Antibody substitutions at the surface of YunG

A tryptophan in a long loop is the most distinctive residue of this site on YunG, a protein from Bradyrhizobium. The binder is an antibody Fv, numbered sequentially along each chain. Its residues are labelled heavy or light, and all others belong to the target. Every structure and binding outcome here is computed, not measured.

Target sequence: MSFDPDDVHRALCRAWSLATASQWTASNPAAGQCNVTSLLIHELFGGELLKTPLPAGEHFYNRIGGKRYDFTASQFDAPIDYLDLPASRADAERGATRDELAELRAAFGKRSSRSEG

Starting design: VH: QVQLQQSGPRLVRPSQTLSLTCAISGDSVTAKRTAWSWIRQSPSRGLEWLGRTFYVSFWLNDYAVSVKSRITVNPDTSRNQFTLQLNSVTPEDTALYYCARASNTPTKPTGDAFDYWGQGTLVTVSS VL: QSALTQPASVSGSPGQSITISCTGTSSDVRYYKLVNWYQQHPDKAPKVLLYEVSKRASGVSSRFSGSKSGNTASLTISGLQAEDQADYHCSSLNSDGLEVFGGGTKLTVL

The two are predicted to dock like this:
């Protein structure tokens, strides 16, 4: 799959589940997904991992081709403050289990191979 | 207070499209952490969830497998409503149709339960 | 995909406690923490009683309680009253994140 942000975002929304984060709900599928999502996007498309501090903890996202992409931004009720701090893979992995990332990788691969109308 | 008001025809011929509208007052169709569903009820199948629409920076739809090839649920932000279209109906689509809201916010947690329902529309599919 | 199985009917006398079960078939029991219960009187829309297994909706009597064990959720009505005579529906999500309802249970108060 080439990097098309809109197609990636739609595939992610279909792939997120309780198996990828315990905070997931049907009406807020992005809840709790930032660690596994930023790691998967970095794995698939390269670029850089970024983070910003929030009251509940660090929030992770991506820079790809010099542009910021926060695919899990819909989980927030209001805009957040993006400091674009560098993040390591180890930083993001502290809030994601190996099983959660593996489940997202499998589900995203399945969803991104289909045309959705 | 949130109210859901349904409208639409009560008799539809086989092979045609069943169309229903759910008008929302006291809330917005774009409300965060909120999904808008269609559910139908018949004596033989009980309650059957058909599909939903919800907004997460763009519109998403989920549809029950049994109707996925025939159903569309569309939001209408200018009228603050959402619609059901079910194509190619048969007499097995005869049912009482409801629209419903699922919402789960930190101040009013409801676990995405259907907390508000429309009044129901009995739709008969018959020639 | 998994259906939610409820008994077709249950009955009880005023003052008794009754329990209605809701059993899924999915091995992924995490989704059963999302079970909701609805009461439906004749000619009326369903009304939510419980959400997330055991949490009562606003204005719902403490006579209604819920629990879960594995793939089975239970609704218990204590101190049964005539107005409790209604249909009761459970719902949850299937493993694809889609809504499913149980077949419904008709409660008769004798």
């Amino acid at each position: 799959m080439s990097f098309d942000p809109d197609d990636v975002h739609r595939a992610l929304c279909r792939a997120w589940s309780l198996a990828t984060a315990s905070q997931w709900t049907a009406s807020n599928p992005a809840a709790g997904q930032c660690n596994v999502t930023s790691l998967l996007i970095h794995e698939l498309f390269g670029g850089e991992l970024l983070k910003t501090p929030l009251p509940a903890g660090e929030h992770f996202y991506n820079r790809i081709g010099g542009k910021r992409y926060d695919f899990t931004a819909s989980q927030f009720d209001a805009p957040i403050d993006y400091l674009d701090l560098p993040a390591s893979r180890a930083d993001a992995e502290r809030g994601a289990t190996r099983d959660e990332l593996a489940e997202l990788r499998a589900a995203f691969g399945k969803r991104s191979s289909r045309s959705e109308g | 207070q949130v109210q859901l008001q349904q409208s639409g025809p009560r008799l539809v011929r086989p092979s045609q499209t069943l169309s229903l509208t759910c008008a929302i007052s006291g809330d917005s169709v774009t409300a965060k952490r909120t999904a808008w569903s269609w559910i139908r009820q018949s004596p033989s199948r009980g309650l059957e969830w058909l599909g939903r629409t919800f907004y997460v920076s763009f519109w998403l739809n989920d549809y029950a497998v049994s109707v996925k090839s025939r159903i569309t649920v569309n939001p209408d932000t200018s009228r603050n409503q959402f619609t059901l279209q079910l194509n190619s109906v048969t007499p097995e689509d005869t049912a009482l149709y409801y629209c419903a809201r699922a919402s789960n916010t930190p101040t009013k947690p409801t676990g995405d339960a259907f907390d508000y329902w429309g009044q129901g529309t009995l739709v008969t599919v018959s020639s | 995909q998994s259906a939610l199985t409820q008994p077709a009917s249950v009955s009880g006398s005023p003052g008794q406690s009754i329990t209605i079960s809701c059993t899924g078939t999915s091995s992924d029991v995490r989704y059963y923490k999302l079970v909701n219960w609805y009461q439906q009187h004749p000619d009326k829309a369903p009304k939510v009683l419980l959400y997330e297994v055991s949490k009562r909706a606003s204005g719902v009597s403490s006579r209604f309680s819920g629990s879960k064990s594995g793939n089975t959720a239970s609704l218990t009505i204590s101190g049964l009253q005539a107005e409790d005579q209604a249909d009761y529906h459970c719902s949850s999500l299937n493993s694809d994140g889609l809504e499913v309802f149980g077949g419904g249970t008709k409660l008769t108060v004798l």

In the starting model, light Leu93 rests on that tryptophan, Trp24, while light Tyr31 and light Arg30 cover Leu18 and Ala19. Further along the target loop, heavy Asp112 and heavy Arg33 hydrogen-bond to Ser27. CDR-H2 lies against Pro29 and the helix bearing His9, Arg10, Cys13 and Arg14. Salt bridges join heavy Asp62 to Arg14 and heavy Arg33 to Asp77.

The first mutant, heavy Phe58Ala, removes a CDR-H2 ring that lies on His9, Arg10 and Cys13. The binder bearing it is predicted to perform like the starting design, which is retained. The alanine makes no lasting contact and heavy Leu60 leaves Cys13, but heavy Arg33 gains contact with Gln75 and hydrogen bonds to the backbone of Ser74 and Phe76. These gains may offset the loss.

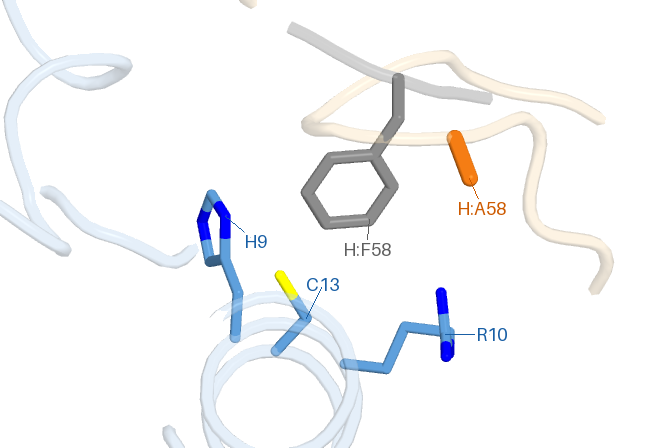
Heavy Phe58Ala beside His9, Arg10 and Cys13, with the old side chain gray, the new one orange and target residues blue. In every panel, a dashed line is a polar contact in that particular model; a bond that most other predictions lack is treated as absent in the text.

Light Gly97Lys adds a long side chain in CDR-L3, where the glycine only grazes Trp24. The model says it greatly strengthens the interface, and it is carried forward. The lysine lies along Ser17 and Trp24 and hydrogen-bonds to the backbone of Arg14 and Trp16. Light Tyr31 also reaches Trp24, and heavy Asp112 bonds to the Ala26 backbone. The lysine's methylenes probably fill empty space while its amine finds carbonyl oxygens, outweighing the nearby positive charge of the target's Arg111.

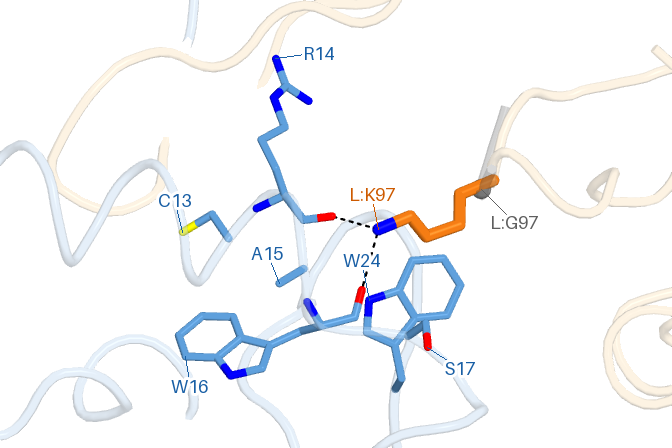
Light Gly97Lys with target residues Arg14, Trp16, Ser17 and Trp24.

Heavy Phe58Tyr puts a hydroxyl on the ring that covers His9, Arg10 and Cys13. This weakens predicted binding, so the phenylalanine stays. The tyrosine hydrogen-bonds to the backbone of His9 and Arg10 but no longer covers Cys13, and heavy Phe54 loses Pro29. Accommodating the hydroxyl may cost more in CDR-H2 packing than the bonds return.

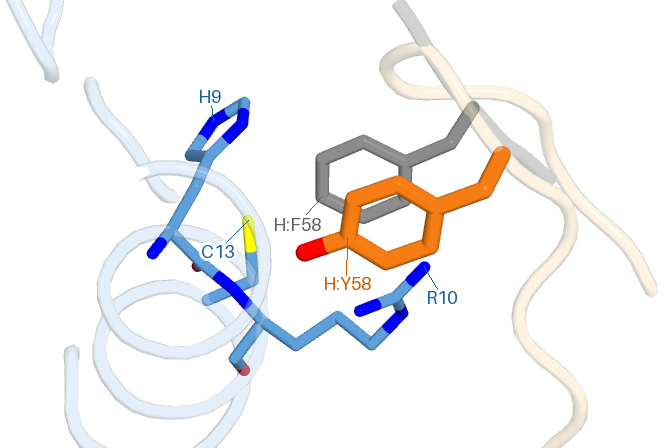
Heavy Phe58Tyr with target residues His9, Arg10 and Cys13.

Heavy Val56Ser changes a CDR-H2 residue in glancing contact with His9, Cys13, Ser27, Pro29 and Ser74. In the model, this variant looks like a worse binder than the best design so far. The serine does hydrogen-bond to Ser74, but a polar group must shed water to do so, and the exchange may be unfavorable here.

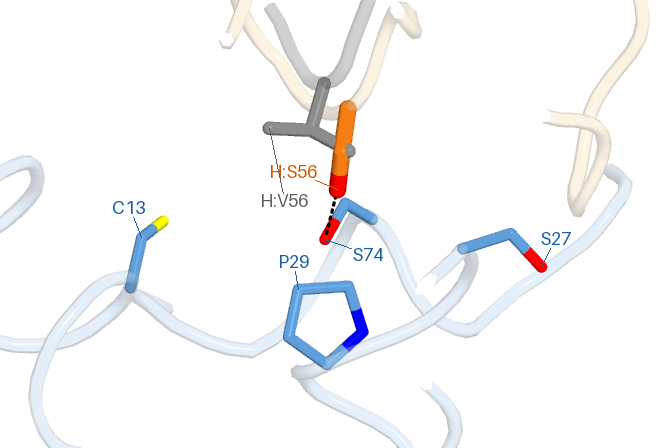
Heavy Val56Ser among target residues Cys13, Ser27, Pro29 and Ser74.

Heavy Phe54Leu replaces the CDR-H2 ring resting on Pro29 with a smaller, branched side chain. The binder bearing it is predicted to outperform the best design so far, and the leucine is kept. It touches both Ser27 and Pro29, while heavy Ala35 meets Ser27 and heavy Asp112 meets Thr25. Less bulk probably lets the target loop settle closer.

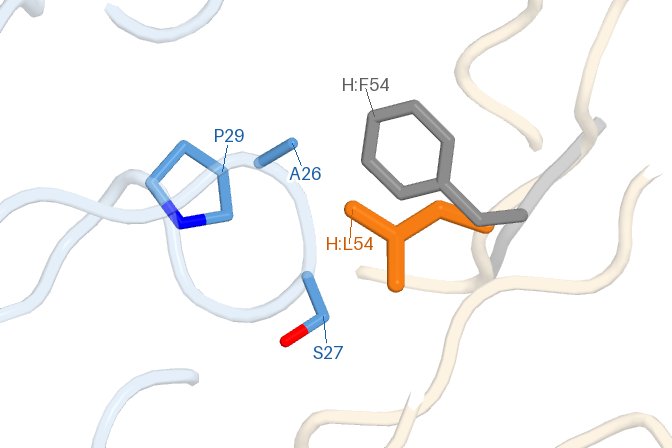
Heavy Phe54Leu with target residues Ala26, Ser27 and Pro29.

Heavy Leu60Trp enlarges a CDR-H2 residue that now sits against Cys13 and Arg14. The model says this weakens the interface. The tryptophan has the same partners, but heavy Ala35 leaves Ser27, heavy Lys32 leaves Asp77, and heavy Arg33 moves its hydrogen bond from the Gln75 backbone to that of Ser74. The indole may shift the heavy chain at a cost that a new bond from heavy Asn104 to Ser27 does not repay.

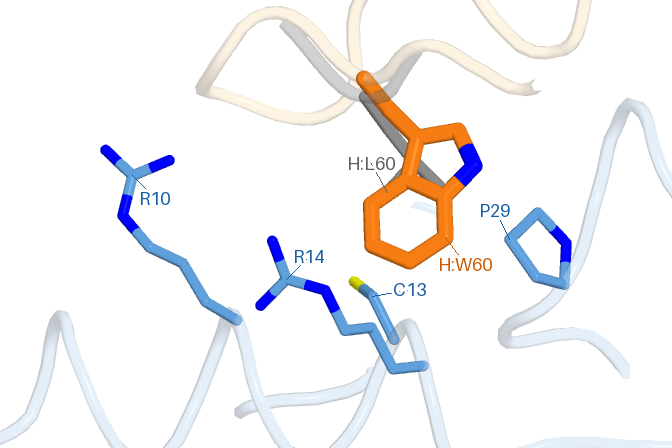
Heavy Leu60Trp with target residues Arg10, Cys13, Arg14 and Pro29.

Heavy Val56His puts an imidazole where the valine now leans on Ser74. The substitution weakens predicted binding. The histidine contacts Asn28, Pro29 and Ser74 and hydrogen-bonds to that serine, but CDR-H1 gives up contacts with Ser27, Gln75 and Asp77. Taken with the serine mutant, this suggests that the position prefers a compact nonpolar group.

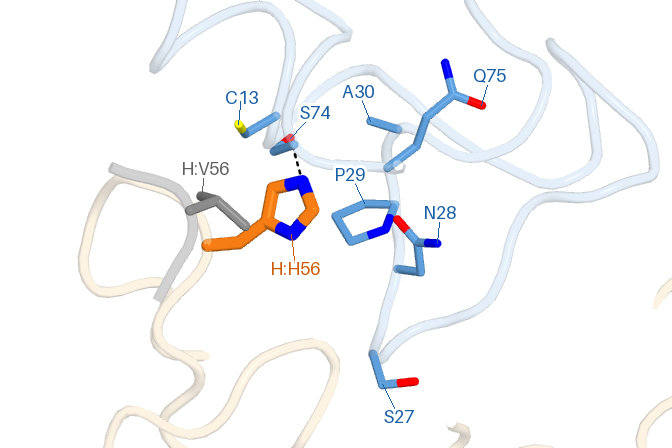
Heavy Val56His with target residues Asn28, Pro29 and Ser74.

Heavy Leu54Asp brings a carboxylate to the leucine's place on Ser27 and Pro29. The modelled variant looks like a worse binder than the best design so far. The aspartate merely brushes Ala26, and heavy Lys32 and heavy Ala35 lose their contacts with Asp77 and Ser27. A short, charged side chain presumably favors water over the face of a proline.

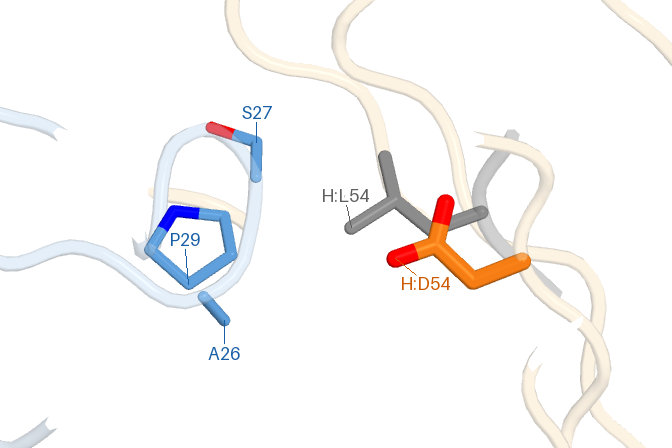
Heavy Leu54Asp with target residues Ala26, Ser27 and Pro29.

Heavy Arg52Phe exchanges a CDR-H2 arginine that scarcely reaches Ala26 for an aromatic ring. The binder bearing it is predicted to perform like the best design so far, and the arginine stays. The phenylalanine finds no stable partner, so this position seems to contribute little directly.

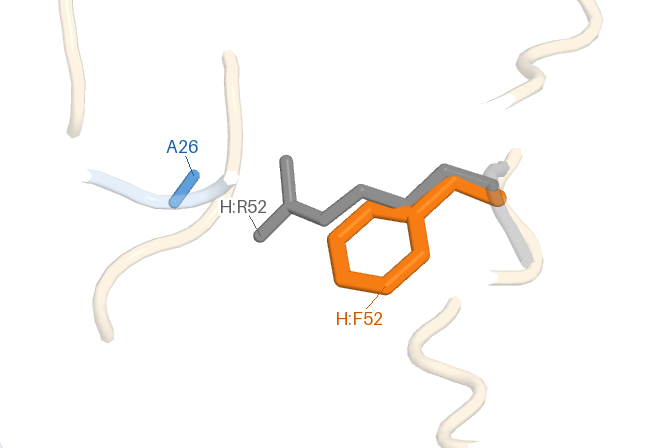
Heavy Arg52Phe with target residue Ala26.

Heavy Lys108Glu reverses the charge of a CDR-H3 residue that has no persistent contact with YunG. The model says it strengthens the interface, and it is carried forward. The glutamate makes no persistent contact either, so the contacts do not explain the gain. Longer-range electrostatics or an effect on loop shape is possible.

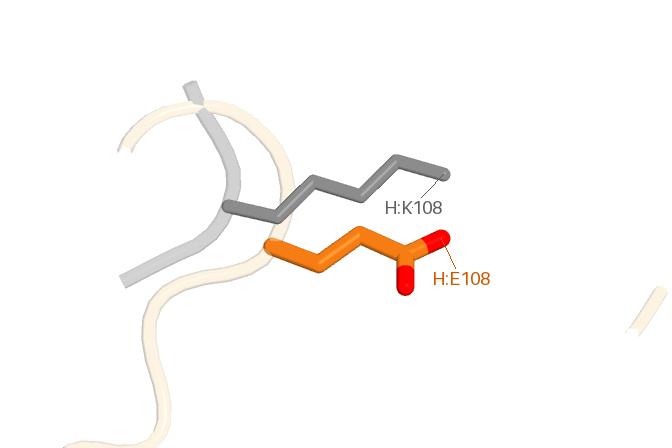
Heavy Lys108Glu, with no target residue near enough to be drawn.

Heavy Thr34Asn alters a CDR-H1 residue that just skims Ser27. Computed binding weakens, and the threonine stays. The asparagine touches Ser27 just as lightly, and heavy Arg33 even gains a backbone hydrogen bond with that serine, so the cause is not apparent at the interface.

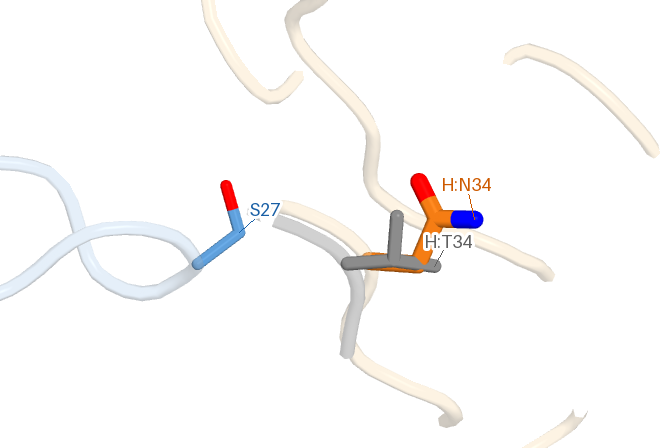
Heavy Thr34Asn with target residue Ser27.

Heavy Leu54Arg places a long, positive side chain where the leucine covers Ser27 and Pro29. In the prediction, this variant looks like a far worse binder than the best design so far. The arginine lies against Ala26 instead and bonds to its backbone, while heavy Val56 moves from Ser74 to Pro29. Bulk and an unpaired charge probably compound each other here.

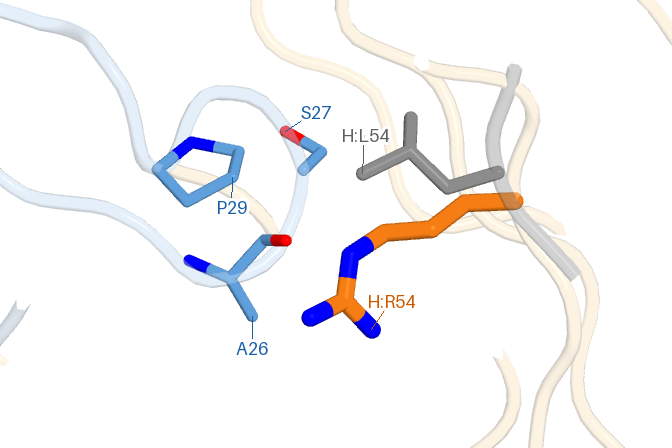
Heavy Leu54Arg with target residues Ala26, Ser27 and Pro29.

Heavy Ala35Leu extends a small CDR-H1 side chain that touches Ser27. The binder bearing it is predicted to outperform the best design so far, and takes its place. The leucine spans Ala26 and Ser27, although heavy Asp112 loses its packing against Thr25 and Ala26, and light Leu34 comes away from Trp24. Filling the space beside Ala26 with hydrocarbon seems worth that trade.

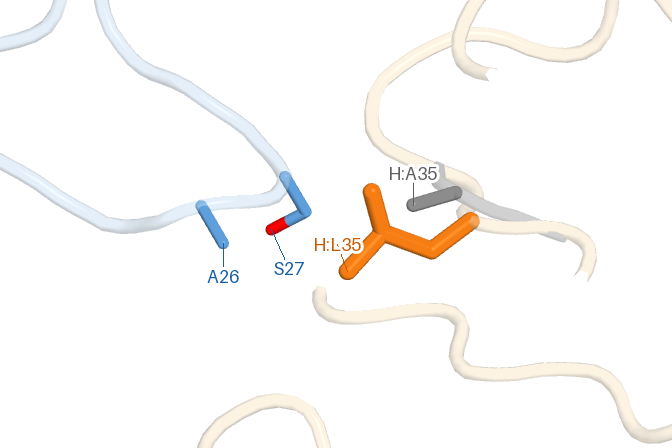
Heavy Ala35Leu with target residues Ala26 and Ser27.

Heavy Lys32Arg keeps the positive charge of a CDR-H1 residue lying against Asp77. The model says the interface is about as strong as before, so the lysine is retained. The arginine still meets Asp77 and adds hydrogen bonds to the backbone of Ser74 and Phe76, which may simply replace bonds to water.

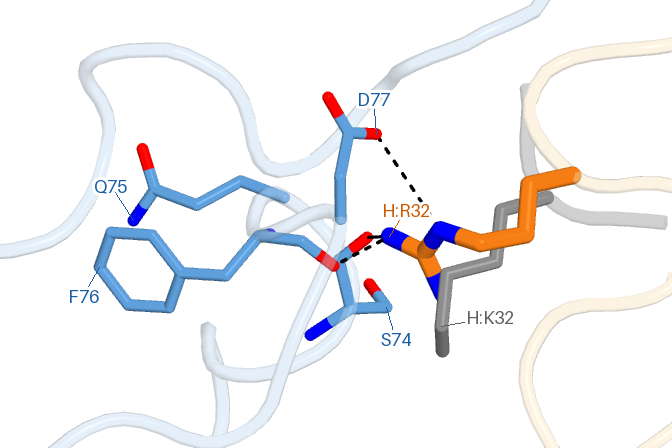
Heavy Lys32Arg with target residues Ser74, Gln75, Phe76 and Asp77.

Heavy Leu54Gln substitutes a neutral amide for the leucine on Ser27 and Pro29. Predicted binding is essentially unchanged, and the leucine stays. The glutamine trades that packing for a hydrogen bond to the Ala26 backbone, and heavy Val56 loses Ser74. Across the residues tried here, moderate size and lack of charge seem to matter more than hydrophobicity.

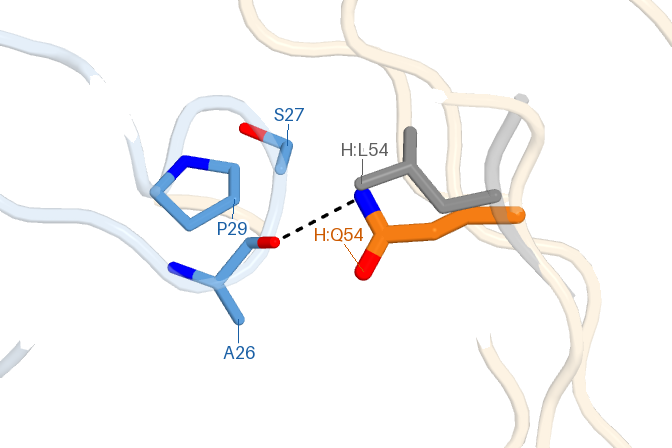
Heavy Leu54Gln with target residues Ala26, Ser27 and Pro29.

The best design overall combines light Gly97Lys with heavy Phe54Leu, heavy Lys108Glu and heavy Ala35Leu. Its interface is modelled with confidence, and it is predicted to bind far better than the starting design.

Final design: VH: QVQLQQSGPRLVRPSQTLSLTCAISGDSVTAKRTLWSWIRQSPSRGLEWLGRTLYVSFWLNDYAVSVKSRITVNPDTSRNQFTLQLNSVTPEDTALYYCARASNTPTEPTGDAFDYWGQGTLVTVSS VL: QSALTQPASVSGSPGQSITISCTGTSSDVRYYKLVNWYQQHPDKAPKVLLYEVSKRASGVSSRFSGSKSGNTASLTISGLQAEDQADYHCSSLNSDKLEVFGGGTKLTVL

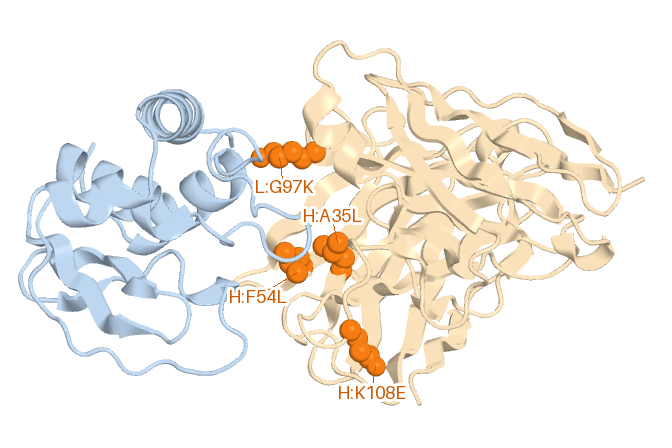
The whole final complex, with the target pale blue, the binder pale orange and the side chains that differ from the start as orange spheres.

The predictions favor a binder that fits closely along the YunG loop from Trp16 to Pro29. That means a lysine at light 97 to lie on Trp24 and reach the target backbone, a leucine at heavy 35 over Ala26 and Ser27, and a medium-sized, uncharged residue at heavy 54, either leucine or glutamine. Compact aliphatic side chains suit heavy 56 and heavy 60, and glutamate is preferred to lysine at heavy 108 for reasons that remain unclear. The salt bridges from heavy Arg33 and heavy Asp62, the hydrogen bonds from heavy Asp112 and the packing of light Tyr31 and light Leu93 complete the core of the modelled interface, though no substitution tests them.

The predictions tolerate the changes tried at heavy 32 and heavy 52, as well as alanine at heavy 58. They disfavor charge or bulk at heavy 54, polar residues at heavy 56, tyrosine at heavy 58, tryptophan at heavy 60 and asparagine at heavy 34. On this surface, an extra hydrogen bond is not enough to improve predicted binding, and the gains that contacts can explain all come with added packing against the loop.